The target is a bacterial MoaD/ThiS family protein.

Target sequence: MHIVVRLHGSFRVGRFREELRPYPEGTTAAQVVLDLDIPLNQPDIVIVNDERATLDRVLRDGDLLALFPLVAGG

Starting nanobody, numbered sequentially along the chain: QVQLQESGGGLVQAGGSLRLSCAVSGITFSNYRWYWYRQAPGKQRELVAIILTDGTTLYADSAKGRFTISRDNTKNTVYLQMDNLKPEDTAVYYCNARGGSSDYWGQGTQVTVSS

The predicted pose of the binder on its target:
């Protein structure tokens, strides 16, 4: 299956803005985050399609996964 | 009622070009992500190209550099321009709309590429 991955903020540095990526069926958002060498505690907001989700979300073919880092200012 | 109707398929020689169209009615066209899928005989359906609601386009590796997805929001139509076609591109091509929990499919159009 293929997932559209859209990265925001610092996640783009050394990576990409958006990319269509192949993954096995049953892949979770957490597994995509780890595949991108992003520590699991760095995504602050996870969006699947148009809905806020958690990292345990099982993805379907063609899903749009958007990842937003913690915003400085805390 | 929602209708997605593909057209523009046919028989073409290797190296040739085709332009597929997906005419759409019954939904608010601009609120959807638009996908082209294809399915060859005996194979699983595979994603070819996507256009997101903001107009960003993405392509599977098999389509990069040869296929271009586009849309015309005023005509409620999605396109797939296919260039430098290969026999491996032979398949039924489907347009697909996704938005919220909705997932709509067209009936498909046959593309056959002869060597």
């Amino acid at each position: 299956m293929h997932i559209v991955v859209r990265l925001h903020g610092s996640f783009r540095v050394g990576r990409f803005r958006e990319e269509l990526r192949p993954y096995p069926e049953g892949t979770t958002a957490a597994q995509v985050v780890l595949d991108l060498d992003i520590p699991l505690n760095q995504p602050d907001i996870v969006i699947v399609n148009d809905e806020r989700a958690t990292l345990d979300r099982v993805l379907r073919d063609g899903d749009l996964l958007a990842l937003f880092p913690l915003v400085a200012g805390g | 009622q929602v209708q997605l109707q593909e057209s523009g398929g046919g028989l073409v020689q290797a190296g040739g070009s085709l332009r597929l169209s997906c005419a759409v009615s019954g939904i608010t066209f601009s609120n959807y992500r638009w996908y082209w899928y294809r399915q060859a005989p005996g194979k699983q359906r595979e994603l070819v190209a996507i256009i997101l609601t903001d107009g960003t386009t993405l392509y599977a590796d098999s389509a990069k550099g040869r296929f271009t997805i586009s849309r015309d929001n005023t005509k409620n139509t999605v396109y797939l321009q296919m260039d430098n076609l290969k026999p491996e591109d032979t398949a039924v091509y489907y347009c697909n709309a996704r938005g919220g929990s909705s997932d709509y499919w067209g009936q498909g159009t046959q593309v056959t590429v002869s060597s």

All structures and binding effects described here came from computer modelling, and none were measured.

The first design combined T56D and G99R and gave a predicted gain. In the binder's CDR2, Thr56 had hydrogen-bonded to the target's Arg6. Asp56 formed salt bridges with both Arg6 and Arg17, although it also lay against the target's similarly charged Glu18. In CDR3, Gly99 had made no steady contact, and Arg99 only grazed the target's Asp50. Placing a carboxylate between the arginines seems the likelier source of the gain, but neither mutation was tested alone. This design became the current lead.

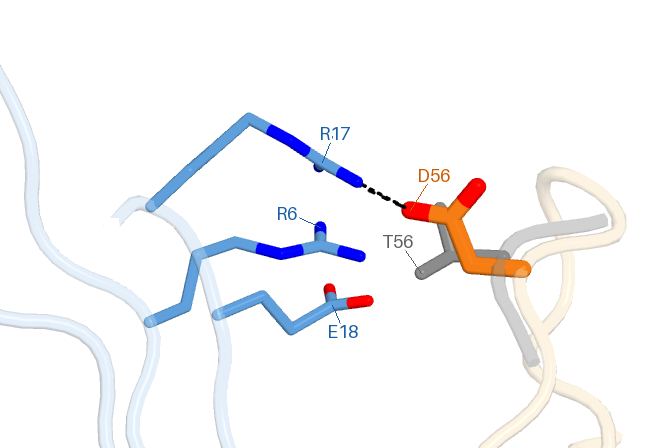
T56D with the target's Arg6, Arg17 and Glu18, showing the old side chain in gray, the new one in orange and target residues in blue. Each close-up shows one of several predicted models, with close polar atoms joined by dashes; the description keeps to bonds found in a majority of the models.

With L52I and G100D, predicted affinity was lower. Leu52 in CDR2 had only skimmed the target's Val4, Arg6 and Glu18, whereas Ile52 rested against Leu64, a reasonable hydrophobic pairing. In CDR3, Asp100 kept the backbone hydrogen bond that Gly100 had made to the target's Asp50, but brought a negative charge close to Asp50 and Glu51. Repulsion from that acidic loop may have outweighed the new packing. The current lead stayed.

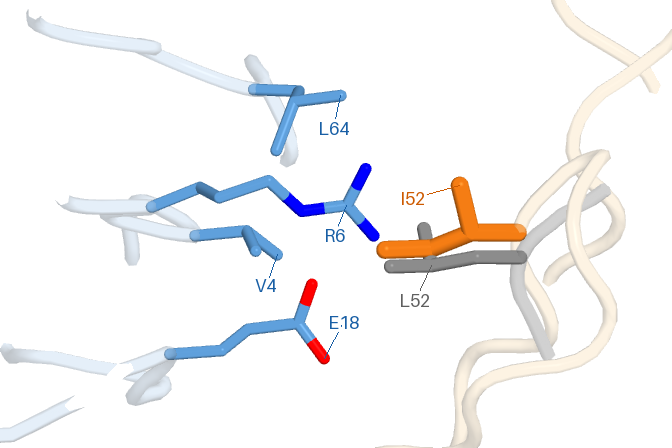
L52I beside target residues Val4, Arg6, Glu18 and Leu64.

Pairing Y35N with L52I produced a large predicted loss, and both were dropped. Tyr35 in CDR1 had covered the target's Gly62 and hydrogen-bonded to its backbone, while the shorter Asn35 made no steady contact. Ile52 again met the target's Leu64. The binder's Arg33 also shifted toward Gly62 and Leu64, giving up its salt bridge with Asp50. That wider rearrangement may have mattered, though it could not be pinned on either mutation.

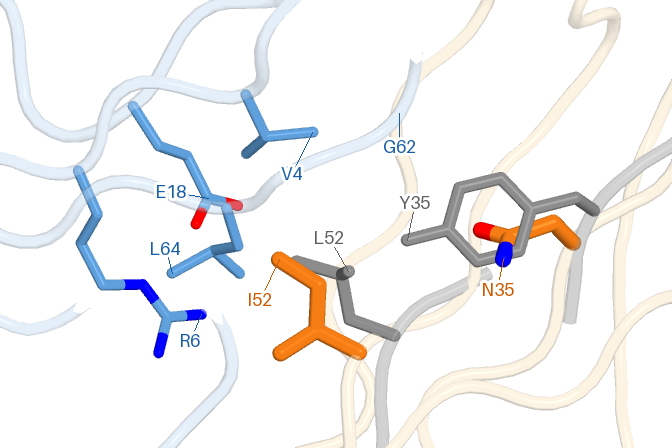
L52I and Y35N with the target's Val4, Arg6, Glu18, Gly62 and Leu64.

Y59F with G100L left predicted affinity about the same. Position 59 in CDR2 only brushed the target's Leu20, with or without its hydroxyl. Leu100 retained the backbone hydrogen bond to the target's Asp50 and added side-chain contact with it. CDR3 apparently had room for an uncharged side chain here in this design, but the pair offered no advantage and was not adopted.

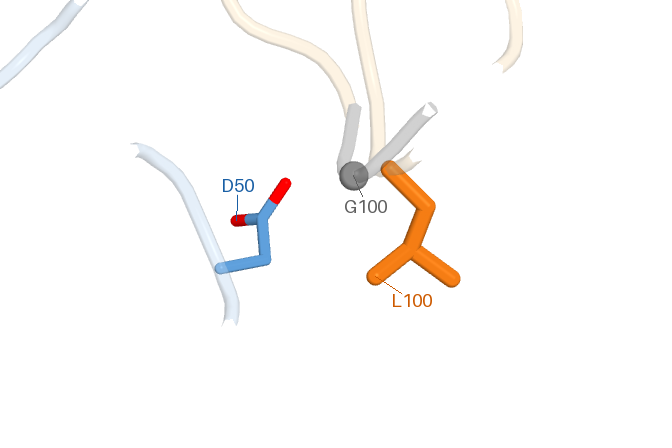
G100L next to the target's Asp50.

A large predicted loss followed Y35W and G100M. Trp35 still lay over the target's Gly62 but lacked the tyrosine's hydrogen bond. Met100 kept the backbone bond to Asp50 and leaned against the target's Asp50 and Glu51. Elsewhere, the binder's framework Tyr37 lost its hydrogen bond to Asp61, and Leu58 lost contact with the target's Leu20. Since leucine had been tolerated at 100, I suspect the bulky indole disturbed the fit, although methionine could have contributed. The current lead was unchanged.

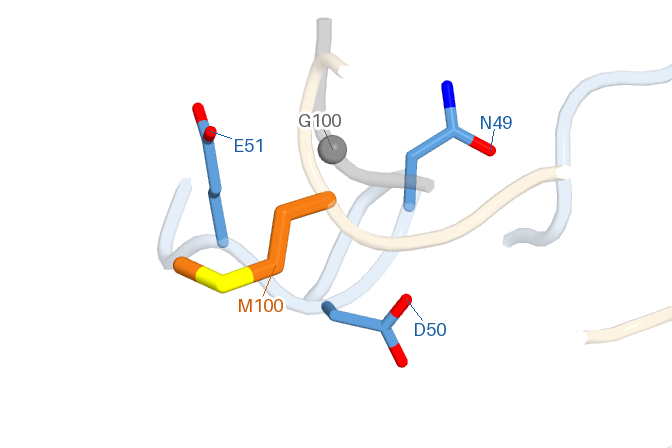
G100M with Asn49, Asp50 and Glu51 of the target.

For R33Q and S101L, predicted affinity was higher. Gln33 in CDR1 gave up the arginine's salt bridge with the target's Asp50, kept the hydrogen bond to Asn49 and added contact with Leu64. The binder's Thr53 now hydrogen-bonded to Asp50, and Leu52 settled against Leu64. In CDR3, Ser101 had made no steady contact, while Leu101 lay along the target's Arg57 and bonded to Arg60 through its backbone. The binder's Gly100 let go of Asp50. A shorter, neutral residue at 33 may have allowed the neighboring loops to seat better. Both mutations were carried forward in the new lead.

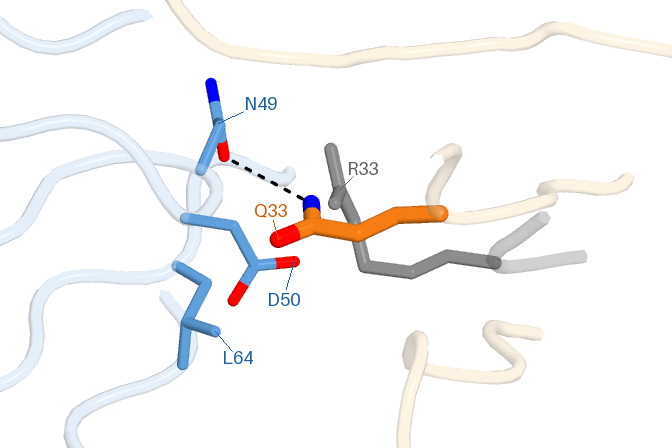
R33Q among the target's Asn49, Asp50 and Leu64.

L58F and L101G made no appreciable difference to predicted affinity. In CDR2, Phe58 covered the same target strand surface as the leucine (Val4, Glu18 and Leu20) and also reached Glu19. Gly101 lost the leucine's hold on the target's Arg57 and Arg60, merely skirting them. Unless the two effects cancelled, the Leu101 side chain was contributing little. The current lead kept both leucines.

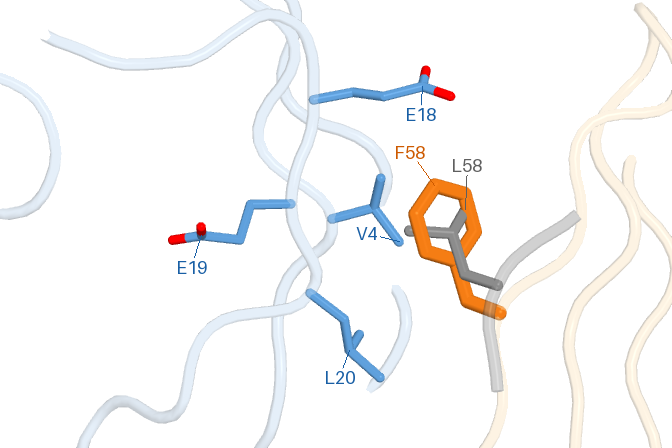
L58F against the target's Val4, Glu18, Glu19 and Leu20.

Predicted affinity also held level with Y35G and L58I, so neither was kept. Ile58 made the same contacts as leucine. Gly35 lost the tyrosine's contacts with the target's Gly62, but other binder residues filled in: Ile50 moved against Gly62, and Gln33 left Asn49 to bond with the Gly62 backbone. This compensation may explain why the ring was dispensable. It also suggests that the missing tyrosine alone did not account for the loss in the Y35N design.

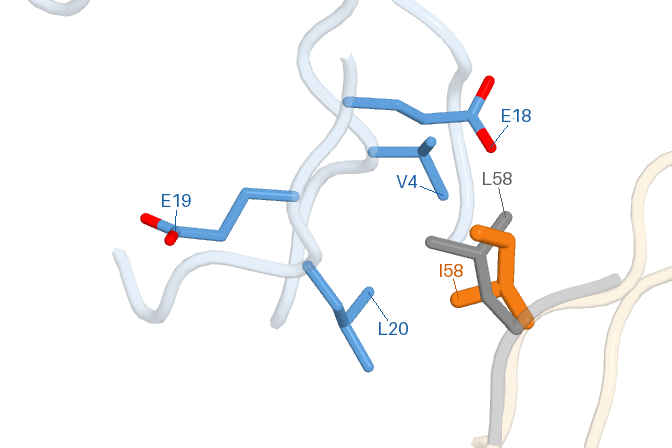
L58I with target residues Val4, Glu18, Glu19 and Leu20.

Y35L together with R98K brought a predicted gain. Leu35 stayed against the target's Gly62 without hydrogen-bonding to it, and the binder's Gln33 took up that backbone bond while still holding Asn49. In CDR3, Lys98 preserved the arginine's bond to the target's Asp61 backbone and remained near the positive Arg60. It traded contact with Asn49 and a salt bridge with Asp63 for contact with Gly62. The binder's Tyr37 also settled against Asp61, and its Gly100 backbone gained a bond to Arg57. The two slimmer side chains plausibly allowed a closer fit around this target loop, and the design took over as the current lead.

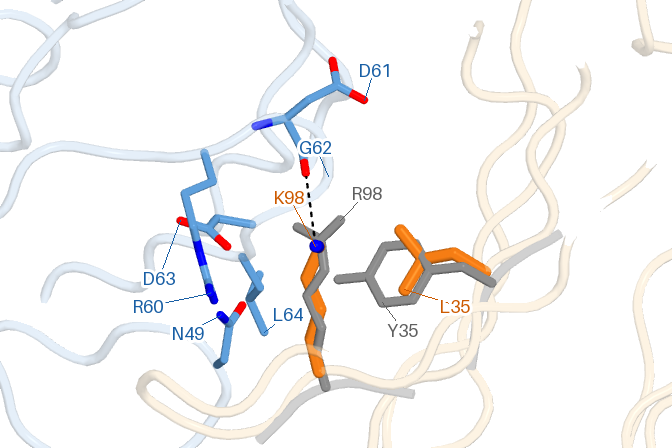
R98K and Y35L with the target's Asn49, Arg60, Asp61, Gly62, Asp63 and Leu64.

Neither a predicted gain nor a loss emerged from L35G with Y59L. Leu59, like the tyrosine, hardly met the target's Leu20. Gly35 gave up contact with the target's Gly62, and the binder's Ile50 again moved in. The binder's Gln33 released Asn49 and Tyr37 lost a bond to Asp61, while Lys98 picked up contact with Asn49. The interface seemed able to reorganize around a gap at 35. The current lead stood.

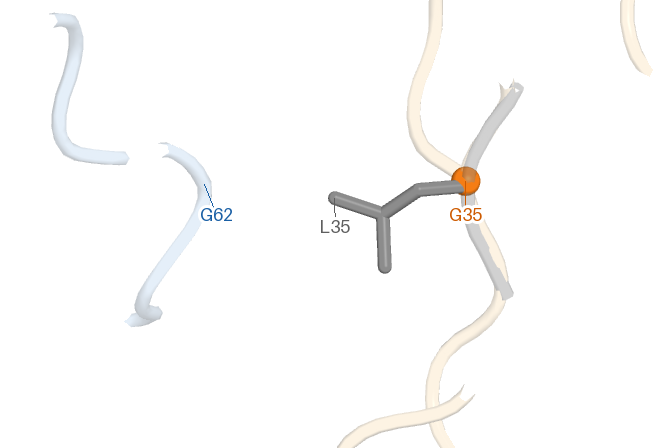
L35G beside the target's Gly62.

Predicted affinity was much lower with I50L and G100S. Leu50 in CDR2 made firmer contact with the target's Val4 than isoleucine had. By this stage, the binder's Gly100 was using its backbone to bond with the target's Asn49, Arg57 and Arg60. Ser100 added a hydrogen bond to Glu51 but lost the one to Arg57, and the binder's Gln33 lost its bond to Gly62. Glycine may have suited this CDR3 arrangement more than the earlier one that accepted leucine, though I50L could equally have been responsible. Both were discarded.

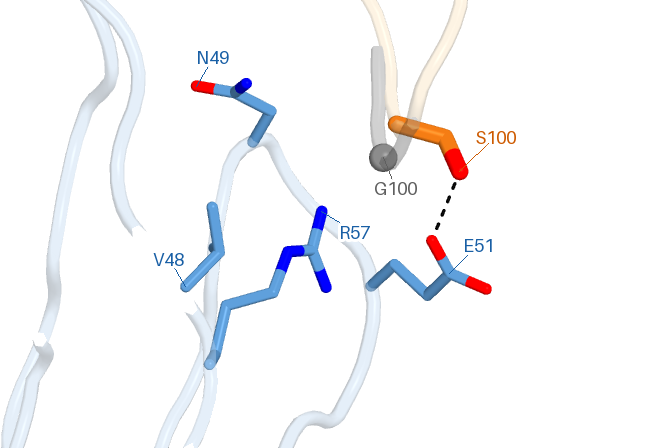
G100S with Val48, Asn49, Glu51 and Arg57 of the target.

Q33D and L52K resulted in a large predicted loss and were not kept. The complex could not be modelled reliably, so there were no new contacts to interpret. In the current lead, Gln33 had linked the target's Asn49 and Gly62, and Leu52 had rested on Leu64. On chemical grounds, an aspartate near the target's Asp50 and a lysine between the hydrophobic Leu64 and positive Arg6 would both be expected to fit poorly.

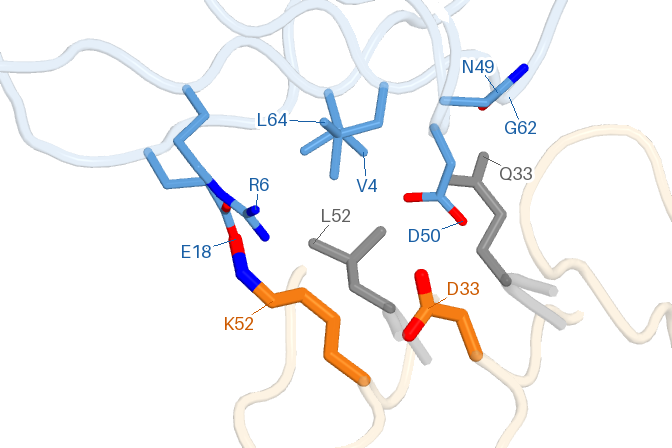
Q33D and L52K with the target's Val4, Arg6, Glu18, Asn49, Asp50, Gly62 and Leu64.

Restoring both starting arginines through Q33R and K98R lowered predicted affinity sharply. Arg33 regained its salt bridge with the target's Asp50, and Arg98 its bridge with Asp63. However, position 33 no longer bonded to the Gly62 backbone, and the binder lost the contacts of Leu35 with Gly62, Leu52 with Leu64 and Thr53 with Asp50. The larger side chains may have formed their ion pairs at the expense of the surrounding fit. The current lead retained glutamine and lysine.

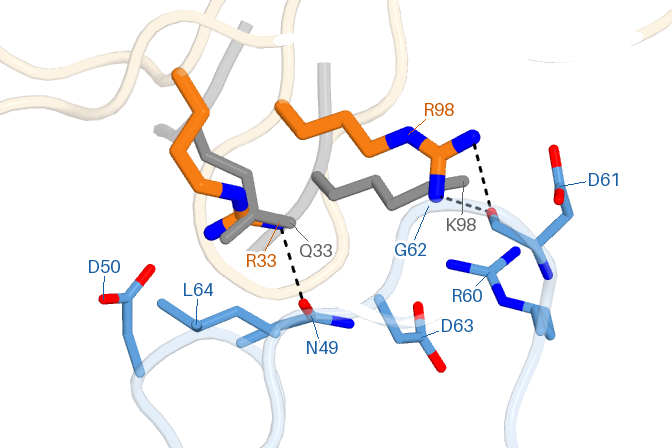
Q33R and K98R with target residues Asn49, Asp50, Arg60, Asp61, Gly62, Asp63 and Leu64.

The combination of L58A and S102V was neutral for predicted affinity and was set aside. Ala58 reached only the target's Leu20, losing the leucine's contacts with Val4, Glu18 and Glu19. In CDR3, valine at 102 sat at the fringe of the target's Arg60, as serine had. With phenylalanine, isoleucine and alanine all tolerated at 58, the amount of packing there appeared to matter little.

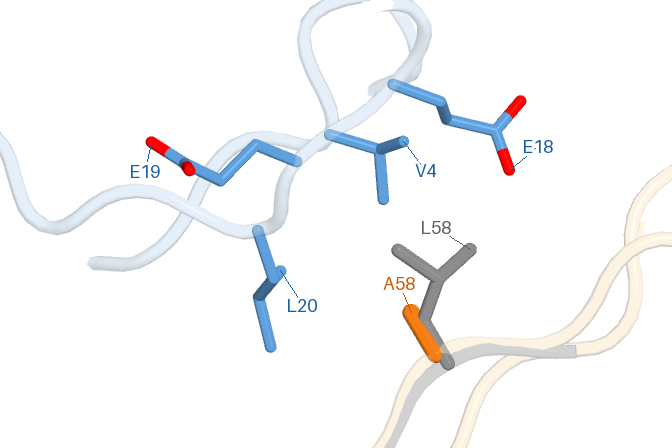
L58A facing the target's Val4, Glu18, Glu19 and Leu20.

D56G with K98R gave a predicted loss, leaving the current lead in place. Gly56 made no steady contact, so the aspartate's salt bridges with the target's Arg6 and Arg17 disappeared. Arg98 kept the lysine's contacts and added the bridge to the target's Asp63, which evidently did not make up the difference. The result fits a useful role for Asp56, although arginine at 98 may have carried its own cost.

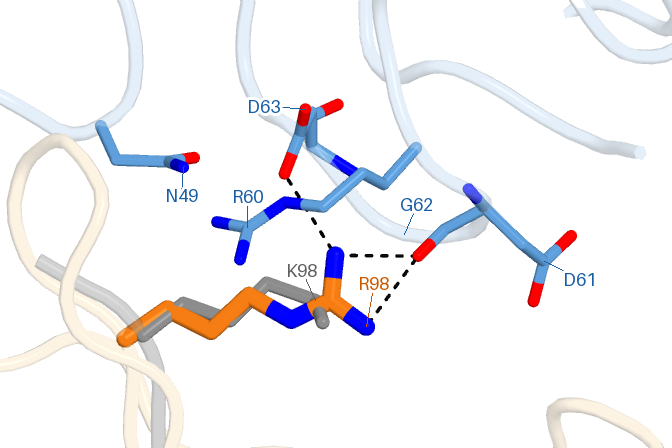
K98R with the target's Asn49, Arg60, Asp61, Gly62 and Asp63.

Predicted affinity fell with L52M and D54S, both in CDR2. Met52 extended the leucine's contact with the target's Leu64 to Val4 and Glu18. Ser54 replaced the aspartate's salt bridge to the target's Arg6 with a neutral hydrogen bond, and the binder's Asp56 lost its bridge to Arg6 as well. Leaving that arginine without an acidic partner probably cost more than the extra packing returned. Neither mutation was carried forward.

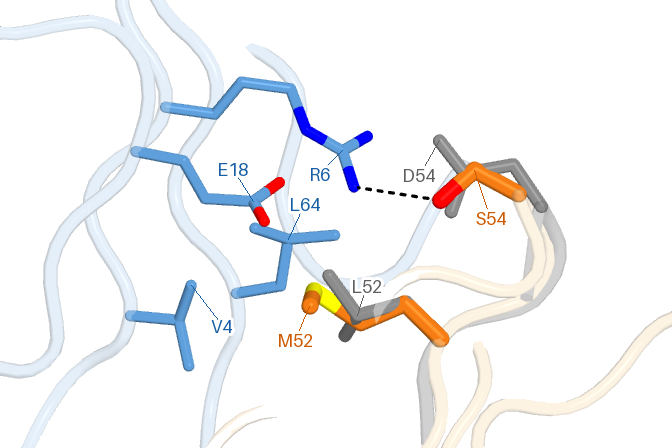
L52M and D54S near the target's Val4, Arg6, Glu18 and Leu64.

Q33L and R99Y led to a large predicted loss. Leu33 touched the target's Asn49 and Leu64 but could not reproduce the glutamine's hydrogen bonds to Asn49 and Gly62. The binder's Arg99, at first only a marginal contact, had by now formed a salt bridge with the target's Glu51 and a bond to the Asp50 backbone. Tyr99 simply rested against Asp50. Both mutations removed polar pairings from a polar surface, so either could explain the loss. The current lead was kept.

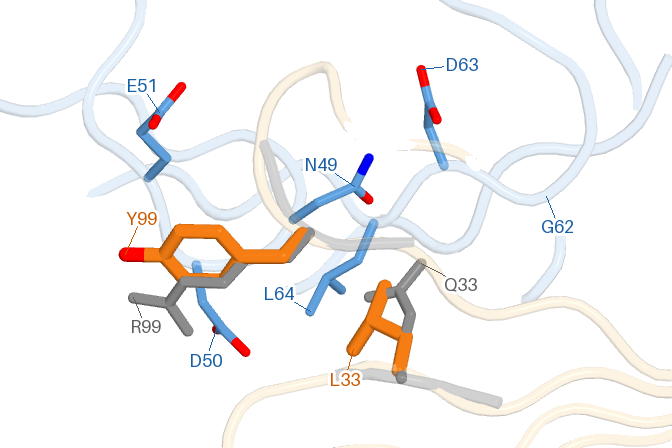
Q33L and R99Y with the target's Asn49, Asp50, Glu51, Gly62, Asp63 and Leu64.

With T53V and G100K, predicted affinity was far lower. Valine is close to threonine in shape but has no hydroxyl, and Val53 in CDR2 lost both the hydrogen bond and the contact with the target's Asp50. Lys100 lay against the target's Glu51 without forming a salt bridge, while the binder's Arg99 lost its packing there. As with serine at 100, the backbone bond to Arg57 vanished. The missing hydroxyl and a disturbed CDR3 are both plausible causes, and the mutations were dropped.

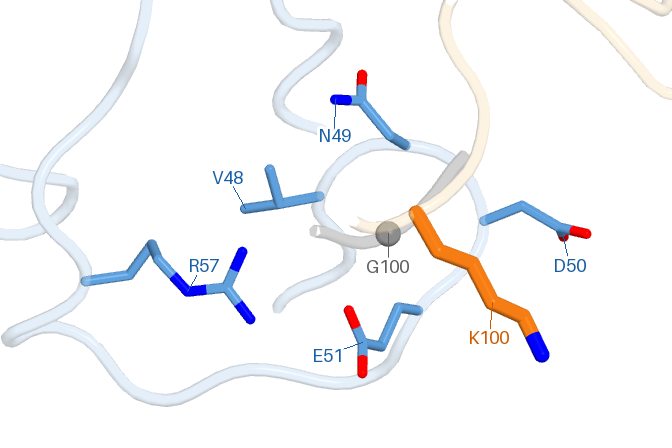
G100K with target residues Val48, Asn49, Asp50, Glu51 and Arg57.

The best design overall therefore carried R33Q, Y35L, T56D, R98K, G99R and S101L. It showed a large predicted gain over the starting nanobody, with a confidently modelled interface.

Final sequence: QVQLQESGGGLVQAGGSLRLSCAVSGITFSNYQWLWYRQAPGKQRELVAIILTDGDTLYADSAKGRFTISRDNTKNTVYLQMDNLKPEDTAVYYCNAKRGLSDYWGQGTQVTVSS

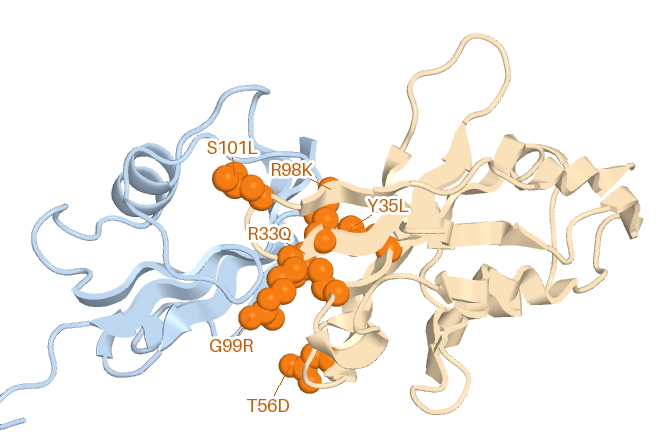
The whole final complex, with the target in pale blue, the binder in pale orange and side chains that differ from the start as orange spheres.

Because mutations came in pairs, the preferences at single positions remain inferences. The predictions favor acidic residues at binder positions 54 and 56, facing the target's Arg6 and Arg17, and leucine at 52 against its Leu64. For the target's Asn49, Asp50 and Glu51, they favor a neutral amide at 33, a hydroxyl at 53 and arginine at 99. Glycine is the safest choice at 100, where the backbone does the binding. Along the target's loop from Arg60 to Gly62, the favored design uses Tyr37 and Lys98 to hydrogen-bond with Asp61, Leu35 to cover Gly62 and Asp103 to pair with Arg60. Binder positions 58, 59, 101 and 102 appear forgiving, and 35 also accepts glycine.

The predictions argue against tryptophan or asparagine at 35, a charged or purely hydrophobic residue at 33, lysine at 52 and an acid at 100. They also discourage returning to arginine at 33 and 98 for the sake of salt bridges, since the neighboring loops appear to fit better around the smaller side chains.